Editing a minibinder against a RelE/ParE family toxin

The target was a type II toxin-antitoxin system RelE/ParE family toxin from Verrucomicrobiota.

Target sequence: MREIVFYESDLGNKPVEEFLDNLDPAPRAKVVRTLELLRAQHIVPSKFWQKLSGTNLWELRVEYAGNIYRLLAATAKGNRVILVHGFQKKSQKTPRQDMEIAEQRQKGYLQTHGYL

Starting binder sequence: MRFFSQRTFERLKRMSRADLVALVAEEAGGSPDVPEEEQHELADTLIRMIRMQEAQLAAEAARQ

Structure prediction before any mutation:
């Protein structure tokens, strides 16, 4: 069982919670339900949960009503999954800008919470 | 985690399950990707999210 953690910056900003707050209730519920599955299931289909090539990040992909919502995550000890960035874009590839944001937050989280 | 802004939370917590199913259906806009079964599942997910936020707010009030 995974532990789902929402990234919080040193200043108290919670960017993934803010991303979800900008979604209408139904797509938001779809993201939350998908997170419940990620938390509970030992094996998650790769179409929903995939490691991004050339990085130490994972992506949760959520489809609802023709839209694609993406959450970038870091992994850490204790089966922790740290949601570091959320965005909605049509492209199949994760944009470089979103990956860079996620990598910077991952670094910040590990410096605060991990024995590296 | 807070799932909803205060304004949205107050609106949603007053809705019945049937109202939430109707809200999900309305937001799906007739999309073929959101069948009726999924509409019910998402309405149930919204109910759980509302309950979780109620519990979080109660816990925060108890710490004051």
């Amino acid at each position: 069982m995974r532990e789902i953690v929402f990234y919080e910056s040193d200043l108290g900003n919670k960017p993934v919670e803010e991303f979800l707050d900008n979604l209408d209730p139904a797509p938001r519920a779809k993201v939350v339900r998908t997170l419940e599955l990620l938390r509970a299931q030992h094996i998650v289909p790769s179409k929903f949960w995939q490691k991004l090539s050339g990085t130490n990040l994972w992506e949760l992909r959520v489809e609802y009503a023709g839209n694609i919502y993406r959450l970038l995550a870091a992994t850490a000890k204790g089966n922790r999954v740290i949601l570091v960035h959320g965005f909605q874009k049509k492209s199949q590839k994760t944009p470089r800008q979103d990956m860079e944001i996620a990598e910077q937050r991952q670094k910040g989280y590990l410096q605060t919470h991990g024995y590296l | 985690m807070r799932f909803f802004s205060q304004r949205t939370f107050e609106r949603l917590k007053r809705m019945s399950r049937a109202d939430l199913v109707a809200l999900v259906a309305e937001e799906a806009g007739g999309s073929p990707d959101v069948p009726e079964e999924e509409q019910h599942e998402l309405a149930d997910t919204l109910i759980r999210m509302i309950r979780m936020q109620e519990a979080q707010l109660a816990a925060e009030a108890a710490r004051q």

All structures and outcomes described here are predictions from a structural model, and none was verified by experiment.

The first candidate carried L23→Q, E27→Y and L42→Y; its predicted affinity fell far below that of the starting design, which remained the template. In the template, L23 rested against the target's P25, E27 hydrogen-bonded to the backbone of the target's A26, and L42 lay against the target's A29, K30 and Y64. The candidate could not be placed reliably on the target, and the loss could not be traced to any one edit.

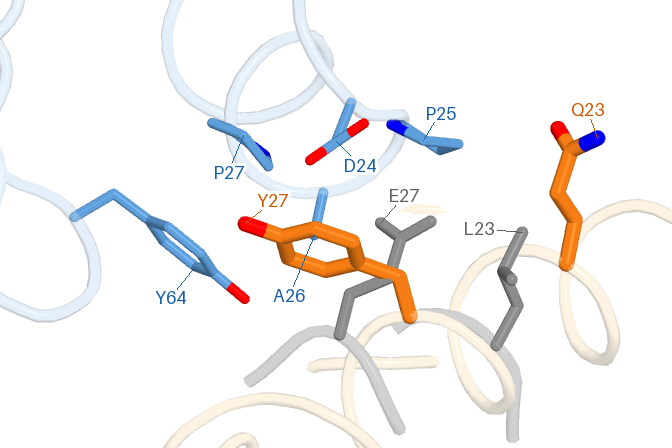
E27→Y and L23→Q, with old side chains in gray, new ones in orange, and the target's D24, P25, A26, P27 and Y64 in blue. In every panel, a dashed line is a polar contact in that particular model; the text counts only contacts that most of the models share.

When F3→W, A59→E and R63→Q were made, the binder was predicted to bind better. W3, in the binder's opening loop, kept the phenylalanine's backbone hydrogen bond to the target's R28 and its contact with V32, and also reached the target's F6 and L20. A larger ring plausibly suits this hydrophobic patch. Binder positions 59 and 63, in helix 3, had no lasting target contact before or after, but no edit was tested alone, so the gain belonged to the group. All three entered the template.

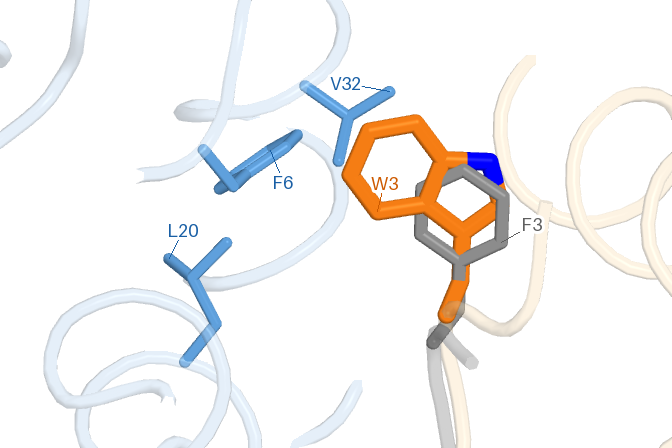
F3→W beside the target's F6, L20 and V32.

With F4→I, R11→M and E27→L, the binder appeared in the model to bind far less tightly, and the template was kept. F4 had leaned on the target's R28, R11 had only grazed its P25, and E27 had hydrogen-bonded to its A26. The edits removed an aromatic ring and two charges at once, and no dependable binding arrangement emerged to show which mattered.

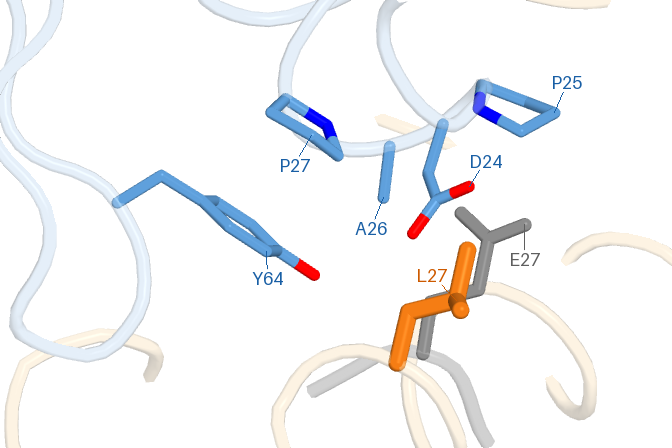
E27→L near the target's D24, P25, A26, P27 and Y64.

The next candidate carried L23→Y alone; predicted affinity increased, and it became the template. This helix 2 position touched the target's P25 both before and after. Aromatic rings stack well against proline, which may explain the gain. It came even though the binder's S5 lost a backbone hydrogen bond to the target's D21, and the binder's V24 lost contact with the target's A26.

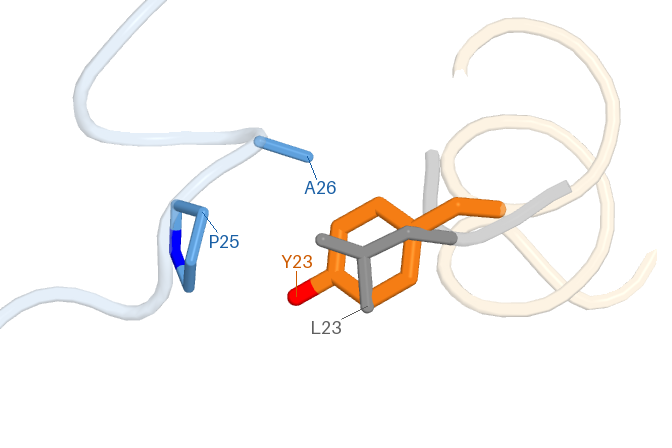
L23→Y beside the target's P25 and A26.

When Y23→F was made, the binder was expected to bind about equally well. Phenylalanine met the target's P25 as tyrosine had, suggesting that the ring supplied the advantage over leucine and the hydroxyl added little. The template kept Y23.

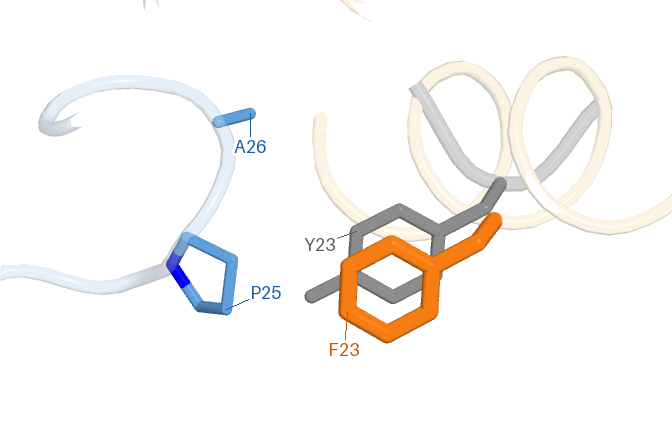
Y23→F beside the target's P25 and A26.

With D33→E, L42→F and L46→V, the modelled binding was far weaker, and the edits were dropped. The binder's D33 had touched the target's loop at A65 and G66. In helix 3, L42 had fitted against the target's A29, K30 and Y64, and L46 against its P25 and A29. Enlarging one leucine while shrinking the other could have spoiled a close fit, but with no trustworthy model of the complex, that remained a guess.

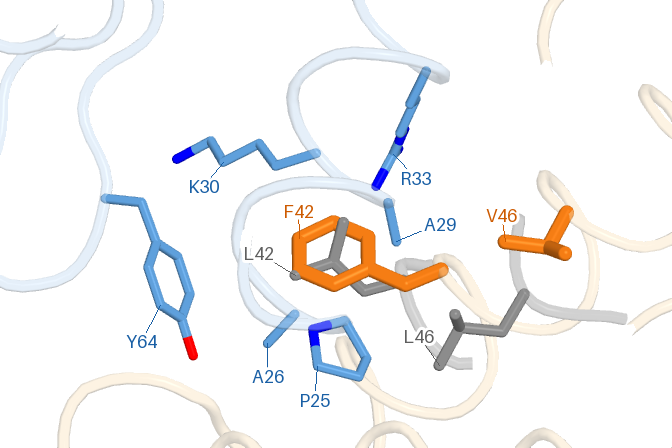
L42→F and L46→V among the target's P25, A26, A29, K30, R33 and Y64.

Another candidate carried D33→F; its computed affinity roughly matched the template's, so D33 stayed. The aspartate, in the binder's loop before helix 3, had touched the target's A65 and hydrogen-bonded to the backbone of G66. Phenylalanine gave up that bond but lay against both residues, perhaps trading a polar interaction for a nonpolar one of similar value.

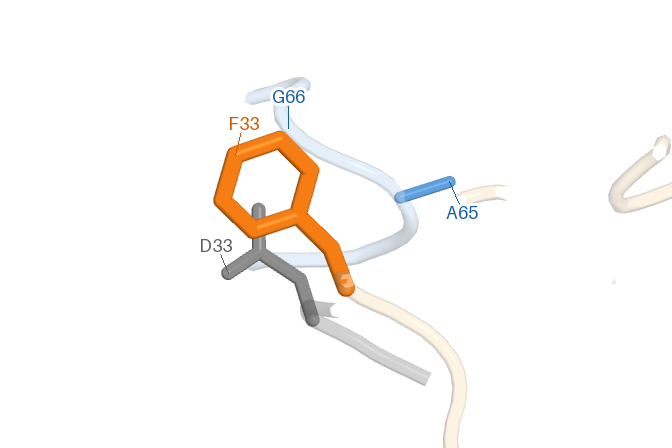
D33→F beside the target's A65 and G66.

When R11→H, E38→P and L42→M were made, the binder was predicted to bind far worse, and the template was unchanged. The model could not settle on a placement. Proline could not keep E38's salt bridge to the target's K30, and it can also distort a helix. However, L42's fit against the target's A29, K30 and Y64 was exposed to change too, as was R11's faint contact with P25, so the cause was unresolved.

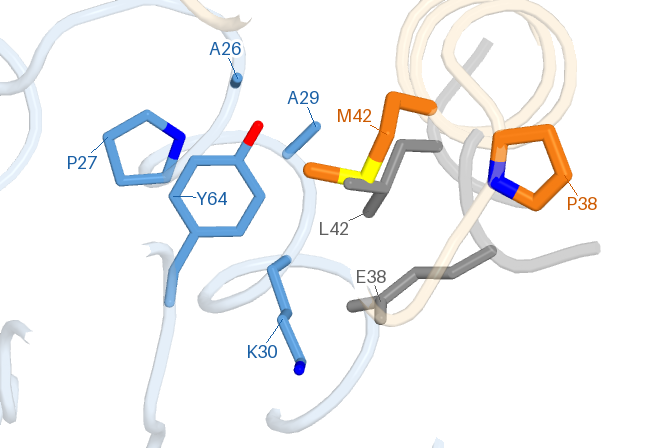
L42→M and E38→P near the target's A26, P27, A29, K30 and Y64.

With E27→D, the binder appeared in the model to bind more tightly, and the edit joined the template. The glutamate in helix 2 had hydrogen-bonded to the backbone of the target's A26. Aspartate, one carbon shorter, still touched A26 but now contacted the target's Y64 and hydrogen-bonded to it instead. The shorter reach probably positioned the acid well for that tyrosine. The gain came despite like charges: D27 remained near the target's D24, and the binder's D33 now sat near the target's E63.

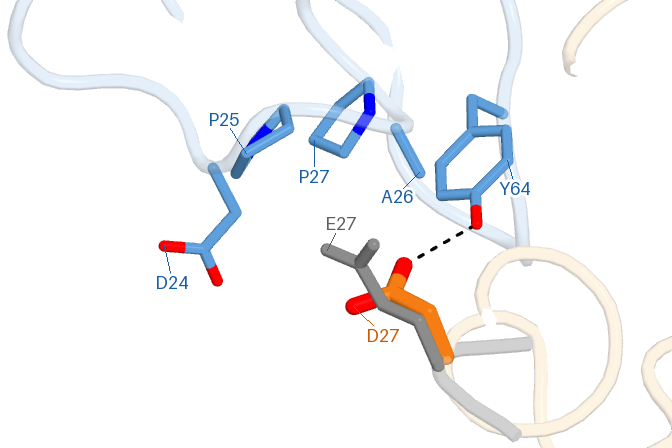
E27→D among the target's D24, P25, A26, P27 and Y64.

A further candidate carried S31→W; predicted affinity dropped sharply, and the serine was retained. S31, in a binder loop, had touched the target's A65. Tryptophan reached the target's Y64 and N67 as well, while the binder's F4 lost its contact with the target's R28. One reading is that accommodating the bulky ring strained the fit elsewhere. Touching more of the target did not ensure a better prediction.

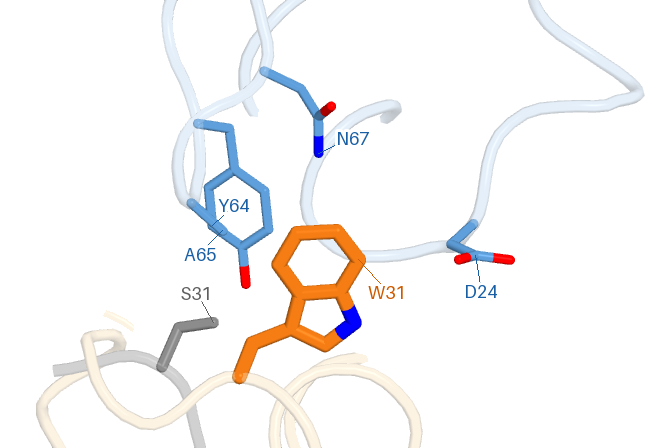
S31→W near the target's D24, Y64, A65 and N67, with the old binder laid onto the new pose.

When F4→L was made, the binder was expected to bind worse, and the edit was set aside. In this template F4 spanned the target's P25 and R28, whereas leucine kept only R28. A flat ring can lie against both proline and arginine, and leucine probably lacked that breadth. A new contact between the binder's W3 and the target's L35 did not make up the difference.

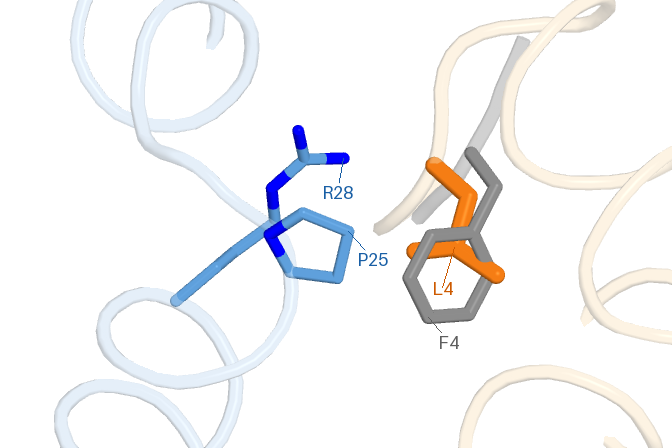
F4→L beside the target's P25 and R28.

With D27→L, the modelled binding was less tight, so the template kept D27. Leucine still touched the target's A26 and Y64 and removed the like charge near its D24, but lost the side-chain hydrogen bond to Y64. Elsewhere, the binder's V24 gained a backbone hydrogen bond to Y64, its L42 lost contact with the target's A29, and its R48 no longer sat near the target's R33. Aspartate's hydrogen bond and fit seemed to be worth more than relief from charge repulsion.

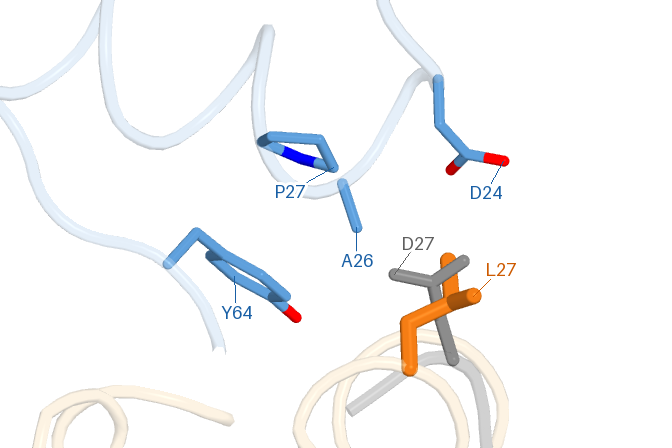
D27→L among the target's D24, A26, P27 and Y64.

The following candidate carried E41→D; predicted affinity was about level with the template's, and the edit was not adopted. E41, in helix 3, had only brushed the target's R33, while aspartate made firmer contact and formed a salt bridge with it. The contacts did not explain why this brought no clear gain, although exposed salt bridges often contribute little because water competes for both charges.

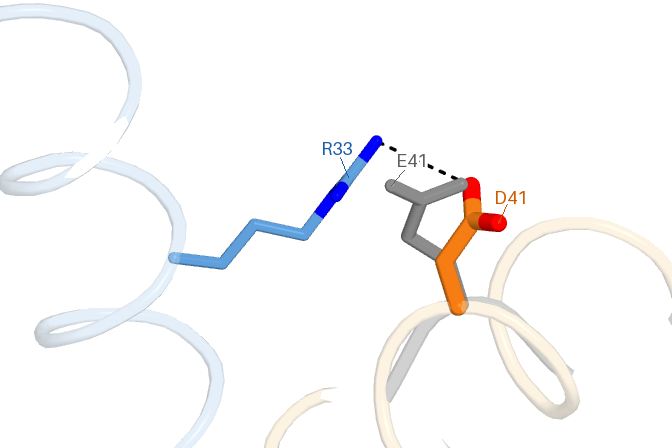
D41 from the E41→D edit beside the target's R33.

When D33→Y was made, the binder was predicted to bind about as well, and D33 again stayed. Tyrosine kept the contact with the target's A65 and removed the like charge near E63, but lost the hydrogen bonds to the backbone of A65 and G66. The binder's S31 also lost touch with A65. As with phenylalanine, gains and losses seemed to cancel, suggesting a tolerant position.

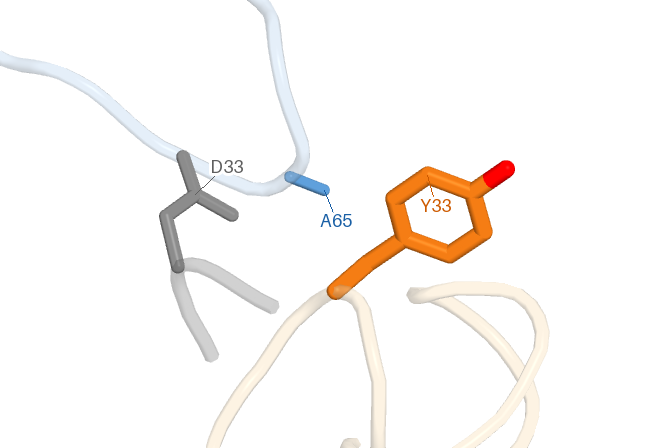
D33→Y beside the target's A65, with the old binder laid onto the new pose.

With V34→I, the binder appeared in the model to bind about as tightly, and the template kept V34. Valine had touched the target's Y64 and A65 from the binder's loop, while isoleucine touched only Y64. The binder's A28 gained a backbone hydrogen bond to Y64, and its D33 lost the one to G66. The loop region apparently absorbed the extra carbon through small rearrangements.

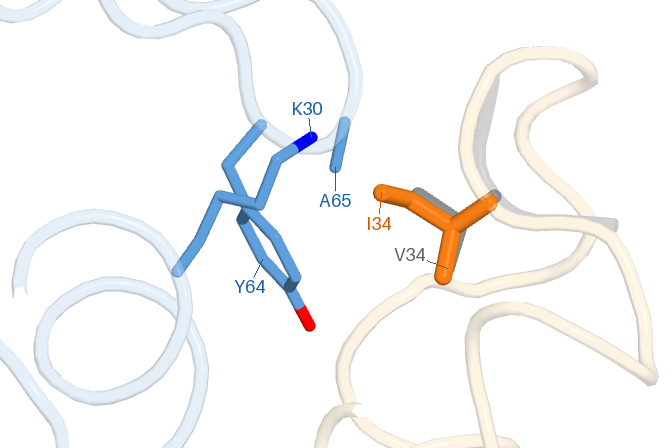
V34→I near the target's K30, Y64 and A65.

Another candidate combined L12→Y, Y23→F and D27→W; computed affinity decreased greatly, and none was kept. The binder shifted on the target. In helix 1, position 12 left the target's P25 to touch and hydrogen-bond with R28. F23 stayed on P25, while W27 abandoned A26 and Y64 for D24 and P25. The binder's W3 reached the target's L35 and E36 but lost its backbone hydrogen bond to R28, and S31 left the target's A65. Since Y23→F had been neutral alone, the added bulk at 12, 27 or both was the likelier cause.

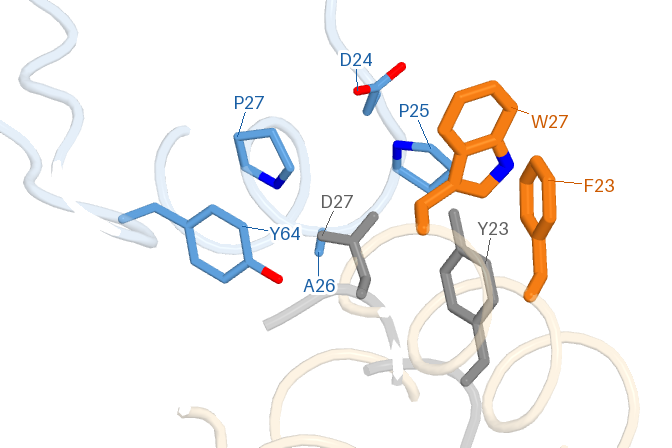
D27→W and Y23→F near the target's D24, P25, A26, P27 and Y64.

When E38→T was made, the binder was predicted to bind far worse, and E38 was retained. The glutamate in helix 3 had lain against the target's K30 and formed a salt bridge with it. Threonine is short, uncharged and less favorable in helices, and the candidate yielded no reliable bound structure. This isolated edit marked E38 as important, probably through its pairing with K30, and was consistent with the earlier loss in the candidate containing E38→P.

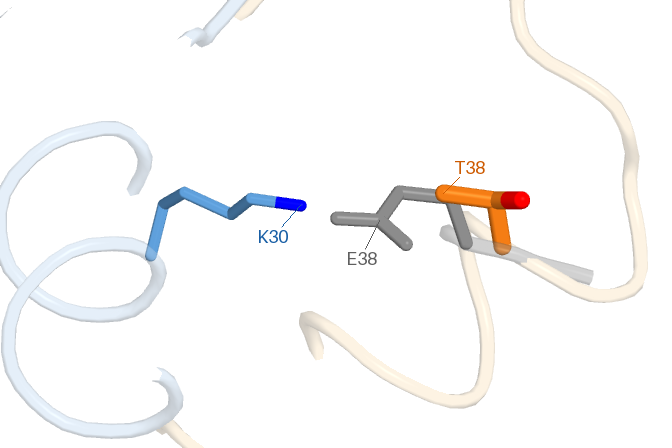
E38→T beside the target's K30, with the variant laid onto the earlier design's pose.

The best design overall carried F3→W, L23→Y, E27→D, A59→E and R63→Q. It was predicted to bind far better than the starting design, with a confidently modelled interface.

Final binder sequence: MRWFSQRTFERLKRMSRADLVAYVAEDAGGSPDVPEEEQHELADTLIRMIRMQEAQLAEEAAQQ

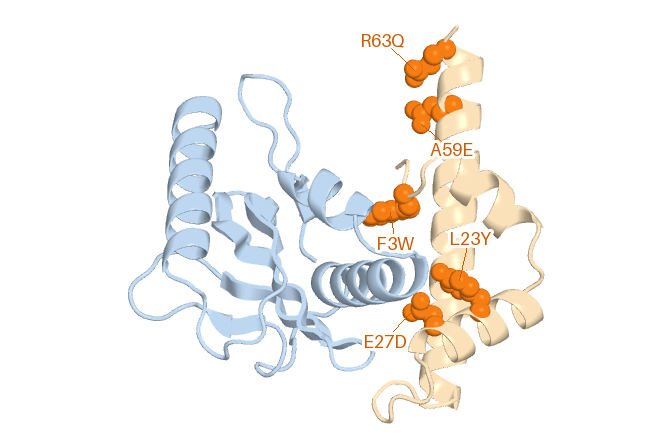
The whole final complex, with the target in pale blue, the binder in pale orange and the side chains that differ from the start as orange spheres.

The predictions favor a binder that covers the target's helix from P25 to R33 with nonpolar side chains and adds well-placed acids. They favor aromatic rings around the target's P25 and R28: phenylalanine at binder position 4, and tyrosine or phenylalanine at 23. They also favor a short aspartate at 27, hydrogen-bonded to the target's Y64, and glutamate at 38, paired with the target's K30. Tryptophan at 3 fitted against the target's F6 and V32, though it was introduced only as part of a group.

The binder's L12, L42, T45, L46 and M49 completed the cover of that helix, and R48 paired with the target's E36. None was edited alone, but every candidate that altered L12, L42 or L46 fared far worse, so keeping those leucines is the cautious choice. Binder positions 33, 34 and 41 accepted the single edits tried without clear gain. The predictions argue against a bulky ring at 31, leucine at 4 or 27, and giving up the glutamate at 38.